Editing a nanobody against Cas2

The starting design was a nanobody (VHH) modelled against the bacterial CRISPR-associated endoribonuclease Cas2, sitting mainly on one of the target's helices.

Target sequence: MDATWFVVVSYDISDDARRNQAAQLLLDYGVRVQRSVYECRLDADAFARMKARLETIIDWETDSVRYYFLCRRCEDRTETSGQGRPPMGEPASVVI

Starting nanobody sequence: EVQLVESGGGLVQAGGSLRLSCVASGIVSNFNALAWYRQPPGNERDWVATIVGNMLFYADSVKGRFTVSRDNAKNTLYLQMNSLEPEDTATYYCWDYIQEIWGQGTLVTVSS

The two are predicted to dock like this:
């Protein structure tokens, strides 16, 4: 098992205050790639802390959060259309 | 108020096994994100294993030898330690990511 994982976090939060709190929290862990989608590189401790903090913010009856762990091959197959940014890569993997 | 109490530590010979428990006292509404850490004598506290939801994560040094599990009915976190080595000697602590609290620790000593 790798020391870190690539985790895509997607949320559906209708309340403005809770949504803003979730967004600010997720900036501590990753990069916003869509309005409600973040890409994060996390070790186990960071993922557990992030998930625990999100669970204190959301309303369990109306809100939802999904966490997708992508394997390395699956990261390479991510496609975008329109004004999208490629998946957050490792610093040494920049392509012109 | 929630408190975590570890138990099951003791003296064991190298190659032996030991099972640690961490019991949450008080009313626990969410016992879903937990970890084991250990502090070897004279050293900093090191991460051992994490359970969050149904996901399990292990430090490379314990992978294959240690197993973490949880019994939500008993609000108890377990650490099964097999094939113990002298380097596993430490005070073992449980951590609750949601409550942000530590247990008091239980000492494990592995003799050669």
């Amino acid at each position: 098992m790798d020391a870190t994982w690539f985790v895509v976090v997607s949320y559906d939060i209708s309340d403005d205050a809770r949504r803003n709190q979730a967004a600010q929290l997720l900036l501590d862990y990753g990069v916003r790639v869509q309005r409600s989608v973040y890409e994060c590189r996390l070790d186990a401790d960071a993922f557990a802390r992030m998930k625990a903090r999100l669970e204190t913010i959301i309303d369990w009856e109306t809100d939802s959060v999904r966490y997708y762990f992508l394997c390395r091959r699956c990261e390479d197959r991510t496609e975008t259309s329109g004004q999208g940014r490629p998946p957050m890569g490792e610093p040494a993997s920049v392509v012109i | 108020e929630v408190q975590l109490v570890e138990s099951g530590g003791g003296l064991v010979q190298a190659g032996g096994s030991l099972r640690l428990s961490c019991v949450a006292s008080g009313i626990v509404s969410n016992f879903n994100a937990l970890a084991w850490y250990r502090q070897p004598p004279g050293n900093e506290r090191d991460w051992v294993a994490t359970i969050v939801g149904n996901m399990l994560f292990y430090a490379d040094s314990v992978k294959g030898r240690f197993t973490v599990s949880r019994d939500n009915a008993k609000n108890t976190l377990y650490l099964q330690m097999n094939s113990l080595e002298p380097e596993d000697t430490a005070t073992y602590y449980c951590w609750d990511y949601i409550q942000e609290i530590w247990g008091q620790g239980t000492l494990v000593t592995v003799s050669s």

Residues are numbered sequentially along each chain, without an antibody numbering scheme. In the binder's CDR2, V52, M55 and F57 covered a largely nonpolar patch around target F47. In CDR3, Y97 hydrogen-bonded to target D45 and I98 lay against target A52. From the framework, Y37 also bonded to target D45, while W47 rested on target A44.

All structures and outcomes here came from a structure prediction model, and none was tested experimentally. Each variant was made from the working design, the best so far, and compared with it. Edited residues always belong to the binder.

The first variant was A33N in CDR1, where the alanine had no steady target contact. Predicted affinity was about the same, so the starting design stayed. The asparagine hydrogen-bonded to target K51 and E55, and binder I98 reached target T56, but these additions brought no clear benefit. Exposed polar groups give up bonds to water when they pair, which may have offset the gain.

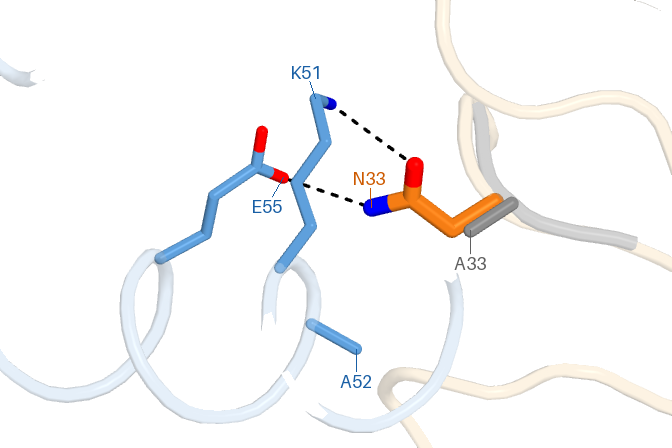
A33N near target K51, A52 and E55, with the old side chain gray, the new one orange and target residues blue. These views use one predicted model apiece and draw its polar contacts as dashes; the text follows the consensus of the predictions, so the two can differ.

Next came V52Y, L56Y, F57Y and Y97R together. V52 had packed against target F47 and K51, F57 against target W5, A44 and F47, and Y97 against target A48 and R49, while L56 had no steady partner. Predicted affinity was far lower, and the model could not place the binder confidently. Crowding in CDR2 or an arginine near target R49 could have been responsible.

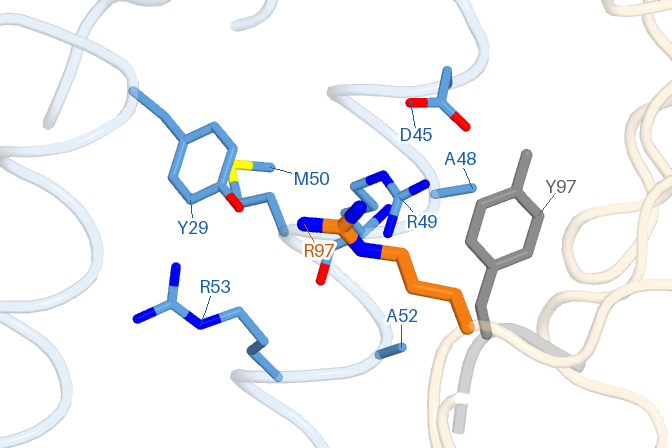
Y97R overlaid on the earlier pose, with target residues including D45, A48 and R49.

L56Y was then tried alone, at a CDR2 position without lasting target contact. Predicted affinity hardly moved, and the edit was not kept. The tyrosine found no partner either, suggesting that this position lay outside the interface.

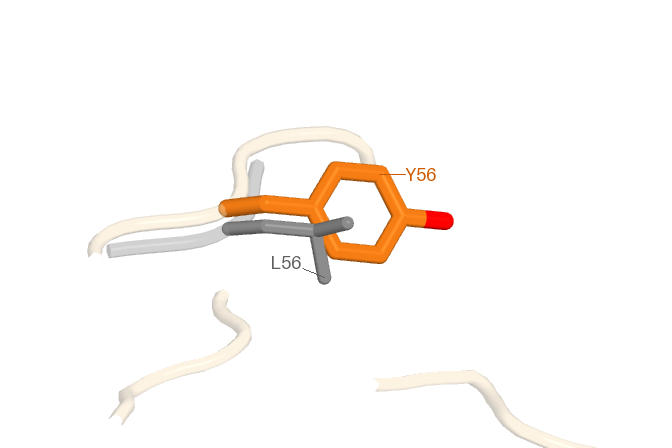
L56Y, with no target residue close enough to draw.

N32D changed a CDR1 asparagine that only grazed target K51 and E55. Predicted affinity increased, and this variant became the working design. The aspartate formed a salt bridge with K51 and packed against E55. Pairing with the lysine apparently outweighed the nearby negative charge of the glutamate.

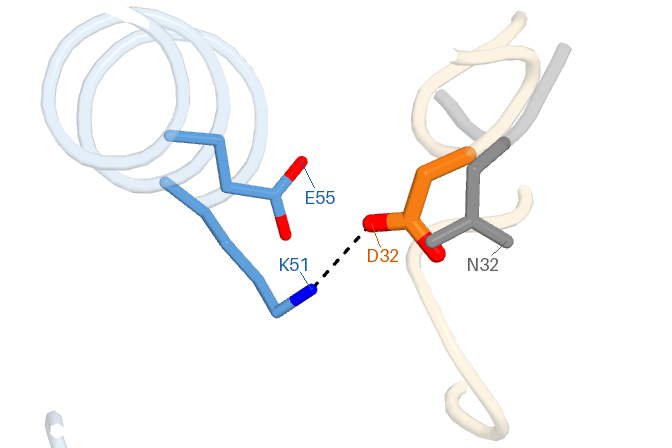
N32D beside target K51 and E55.

The following variant combined D32W, F57Y, A59S and Y97F. D32 had held the salt bridge, F57 had covered the target F47 patch, now including F69, A59 had brushed target D2, and Y97 had bonded to target D45. Predicted affinity fell sharply, with no reliable pose, and the edits were dropped. Tryptophan lacks the charge for the bridge and phenylalanine lacks the hydroxyl for the bond, so either could have contributed.

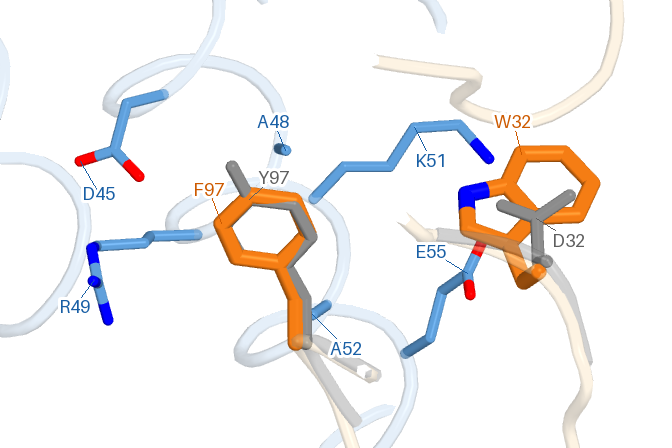
Y97F and D32W overlaid on the earlier pose, near target D45, R49, K51 and E55.

V52F, F57Q, Y58L and Y97S were made together. V52 and F57 had flanked target F47, Y58 had just reached target D2, and Y97 had lain along target D45, A48 and R49. The result was a large decrease in predicted affinity, and the variant was set aside. No dependable pose emerged, perhaps because two aromatic contacts were removed while position 52 grew bulkier.

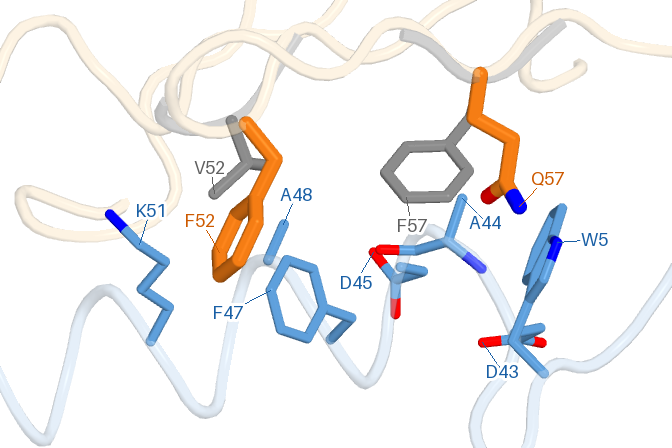
V52F and F57Q overlaid on the earlier pose, near target W5, A44, F47 and K51.

A33N was tried again, now beside D32, where the alanine lightly touched target A48 and A52. Predicted affinity was much lower, and the working design stood. The asparagine bonded to target K51 and packed on A52, without its earlier bond to E55. These contacts did not explain so large a drop.

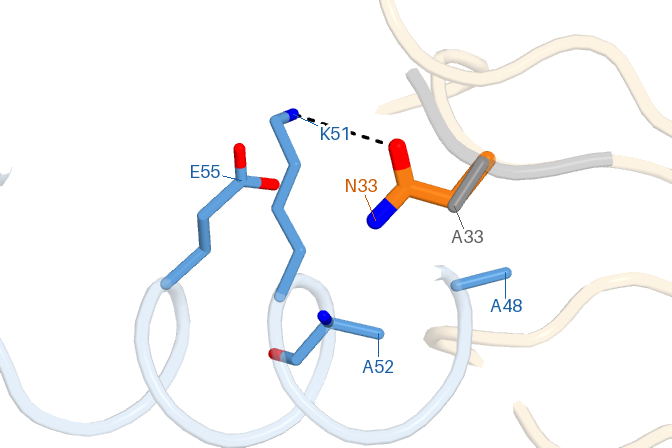
A33N among target A48, K51, A52 and E55.

Another variant joined A33N with T50S, M55L and I98T. A33 had skimmed target A48 and A52, T50 in CDR2 had skimmed target A44 and A48, M55 had rested on target F69, and I98 on target A52. Predicted affinity was higher, and all four edits entered the working design. N33 bonded to both target K51 and E55, and L55 packed against target F47 as well as F69. S50 had no steady contact, and T98 only brushed target A52. The smaller side chains may have let N33 settle differently, but no single edit could be credited.

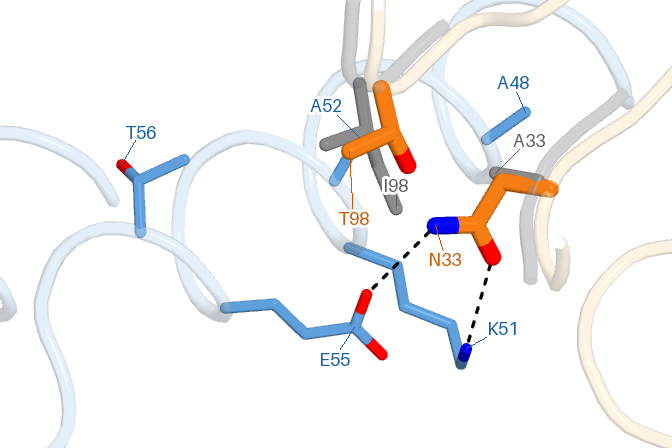
A33N and I98T near target K51, A52, E55 and T56.

The next set was V52Y, L55N, F57Y and Y97L. The three CDR2 residues had all packed against target F47, and Y97 had bonded to target D45. Predicted affinity decreased steeply, the placement became uncertain, and nothing was kept. Adding polar groups over a nonpolar patch was one plausible cause, and losing the tyrosine at 97 was another.

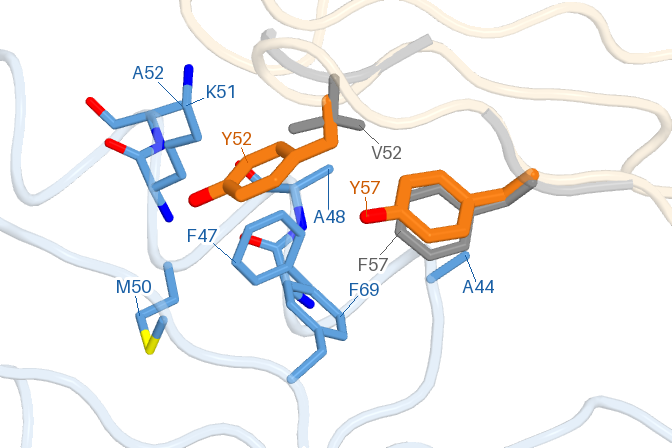
F57Y and V52Y overlaid on the earlier pose, near target A44, F47, K51 and F69.

V52I added one carbon to a valine nestled against target F47, A48 and K51. Predicted affinity was essentially unchanged, so valine remained. Isoleucine touched the same residues, suggesting room for a little more bulk but no reward for it.

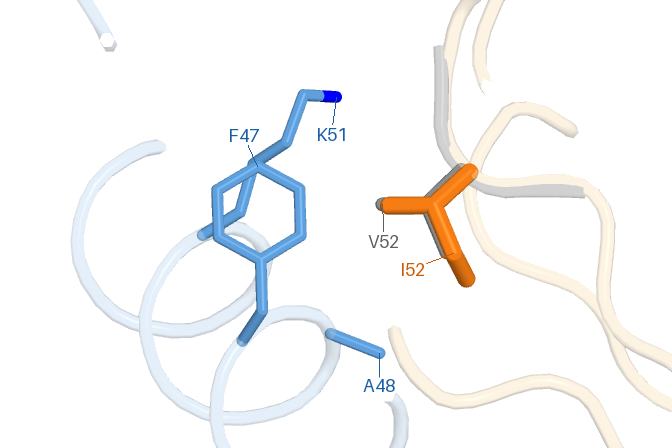
V52I against target F47, A48 and K51.

Y97L by itself replaced the tyrosine that bonded to target D45 and packed along D45, A48 and R49. Predicted affinity was far lower, and the tyrosine was retained. This one edit was enough to leave the model without a confident pose. Leucine has neither the hydroxyl nor the broad ring, and one or both probably anchored CDR3.

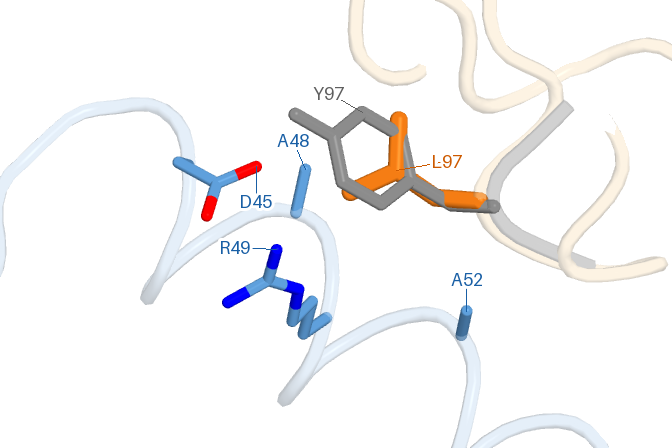
Y97L near target D45, A48, R49 and A52.

D32Y, N33I, G53V and F57Y followed. D32 and N33 had made polar contacts with target K51, G53 in CDR2 had grazed that lysine, and F57 had covered the target F47 patch. A large drop in predicted affinity ruled the variant out, and no trustworthy pose remained. Removing the lysine's polar partners may have mattered. F57Y had by now appeared repeatedly with a lost pose, but never alone, so its own effect was unknown.

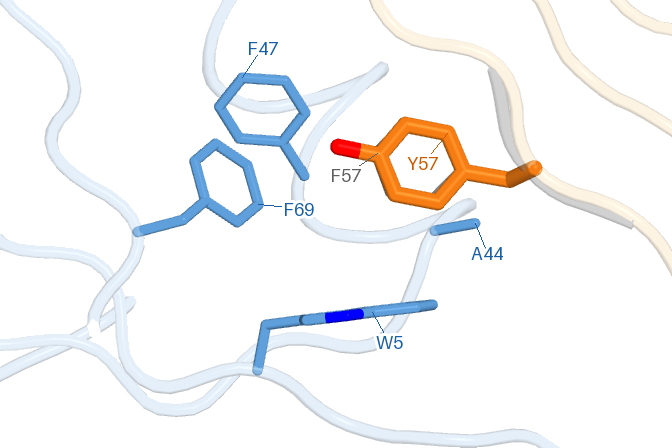
F57Y overlaid on the earlier pose, near target W5, A44, F47 and F69.

L55R put a charged residue where leucine had touched target F47 and F69. Predicted affinity stayed about level, and leucine was kept. Arginine lost F47 but still packed on F69, probably because its long carbon stem can lie on a ring while its charge stays in water.

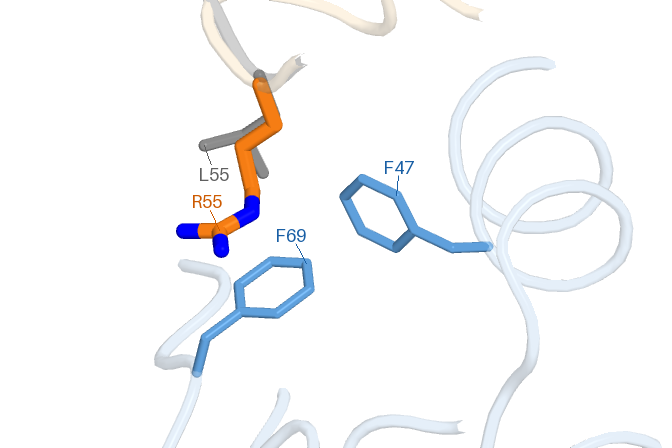
L55R beside target F47 and F69.

D32N, N33S, L55M and Q99R came next. D32 and N33 had engaged target K51, L55 had lain on target F47 and F69, and Q99 in CDR3 had no steady contact. Predicted affinity decreased greatly, leaving the working design in place. N32 merely brushed target E55, S33 merely brushed target K51, M55 kept only target F69, and R99 found no partner. Binder F57 and Y97 also lost some packing. The missing CDR1 bonds were a likely cause, consistent with the earlier gain from N32D.

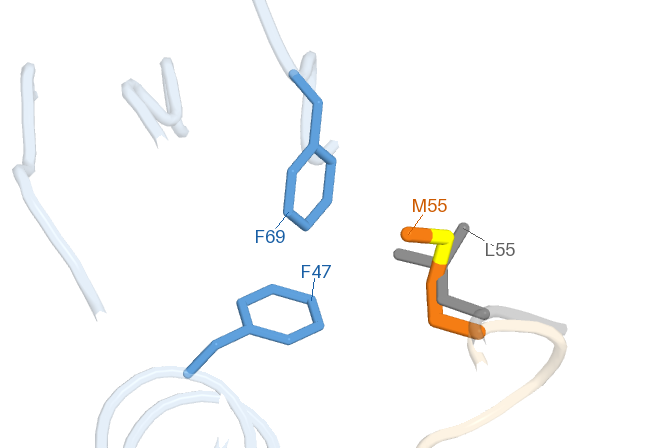
L55M beside target F47 and F69.

F57L exchanged the ring that spanned target W5, A44, F47 and F69 for a smaller side chain. Predicted affinity was much lower, and the edit was discarded. Leucine held W5 and A44 but reached neither phenylalanine, and binder D32 lost its salt bridge. The ring therefore seemed both to fill this patch and to steady contacts elsewhere.

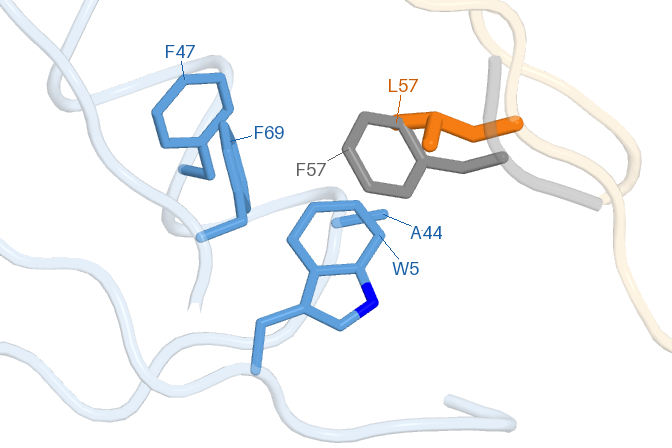
F57L among target W5, A44, F47 and F69.

L55T shortened the side chain lying on target F47 and F69. Predicted affinity decreased, so leucine stayed. Threonine scarcely reached F69, and binder D60 came near the like-charged target D2. Since arginine had been tolerated, reach probably mattered more here than a wholly nonpolar side chain.

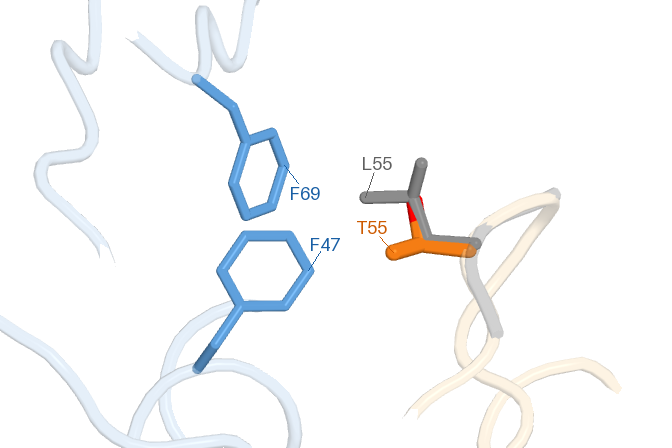
L55T beside target F47 and F69.

G53F placed a ring where glycine had made only glancing contact with target K51. Predicted affinity dropped a long way, and the glycine was kept. The model found no convincing pose. The ring may have lacked room, or the CDR2 turn may have needed a backbone shape that glycine adopts easily.

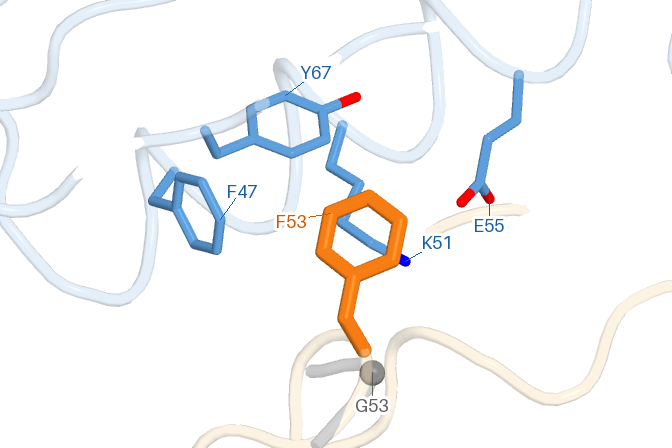
G53F overlaid on the earlier pose, near target F47, K51, E55 and Y67.

N33A, F57L, T98I and Q99H were combined. N33 had bonded to target K51 and E55, F57 had spanned the aromatic patch, T98 had brushed target A52, and Q99 had no steady partner. Predicted affinity was lower, and the variant was not adopted. The binder shifted, bringing A33 onto target A52, L57 onto target W5, A44 and A48, and I98 onto target T56, while H99 stayed free. Binder W47, V52 and L55 gained packing, but the D32 salt bridge and a bond from binder N30 to target E55 disappeared. The new packing apparently could not make up for the lost polar and ring contacts.

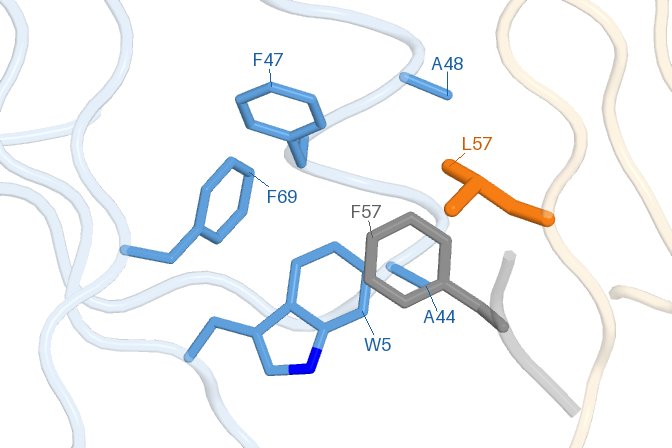
F57L among target W5, A44, F47, A48 and F69.

The best design overall carried N32D, A33N, T50S, M55L and I98T. Its predicted affinity was far higher than that of the starting design, and its modelled interface was moderately confident.

Final nanobody sequence: EVQLVESGGGLVQAGGSLRLSCVASGIVSNFDNLAWYRQPPGNERDWVASIVGNLLFYADSVKGRFTVSRDNAKNTLYLQMNSLEPEDTATYYCWDYTQEIWGQGTLVTVSS

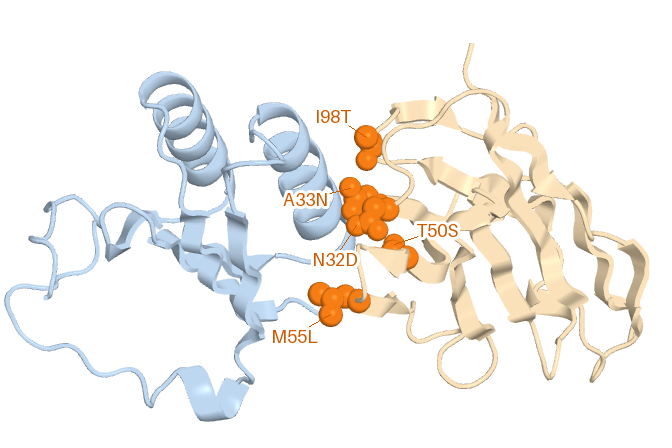
The final complex, with the target pale blue, the binder pale orange and side chains that differ from the start as orange spheres.

For this target, the predictions favored polar partners for K51 and E55: an aspartate at binder position 32, supported by N30 and N33, although N33 came with a gain only alongside other edits. Over target W5, A44, F47 and F69, they favored phenylalanine at binder position 57, valine or isoleucine at 52, and a side chain long enough to reach F69 at 55. Binder Y97 supplied a ring and hydroxyl along target D45, A48 and R49, and framework W47 rested on target D2 and A44. The predictions argued against leucine at binder position 57 or 97, a short polar residue at 55, a bulky ring in place of G53, and changing several of these central contacts at once.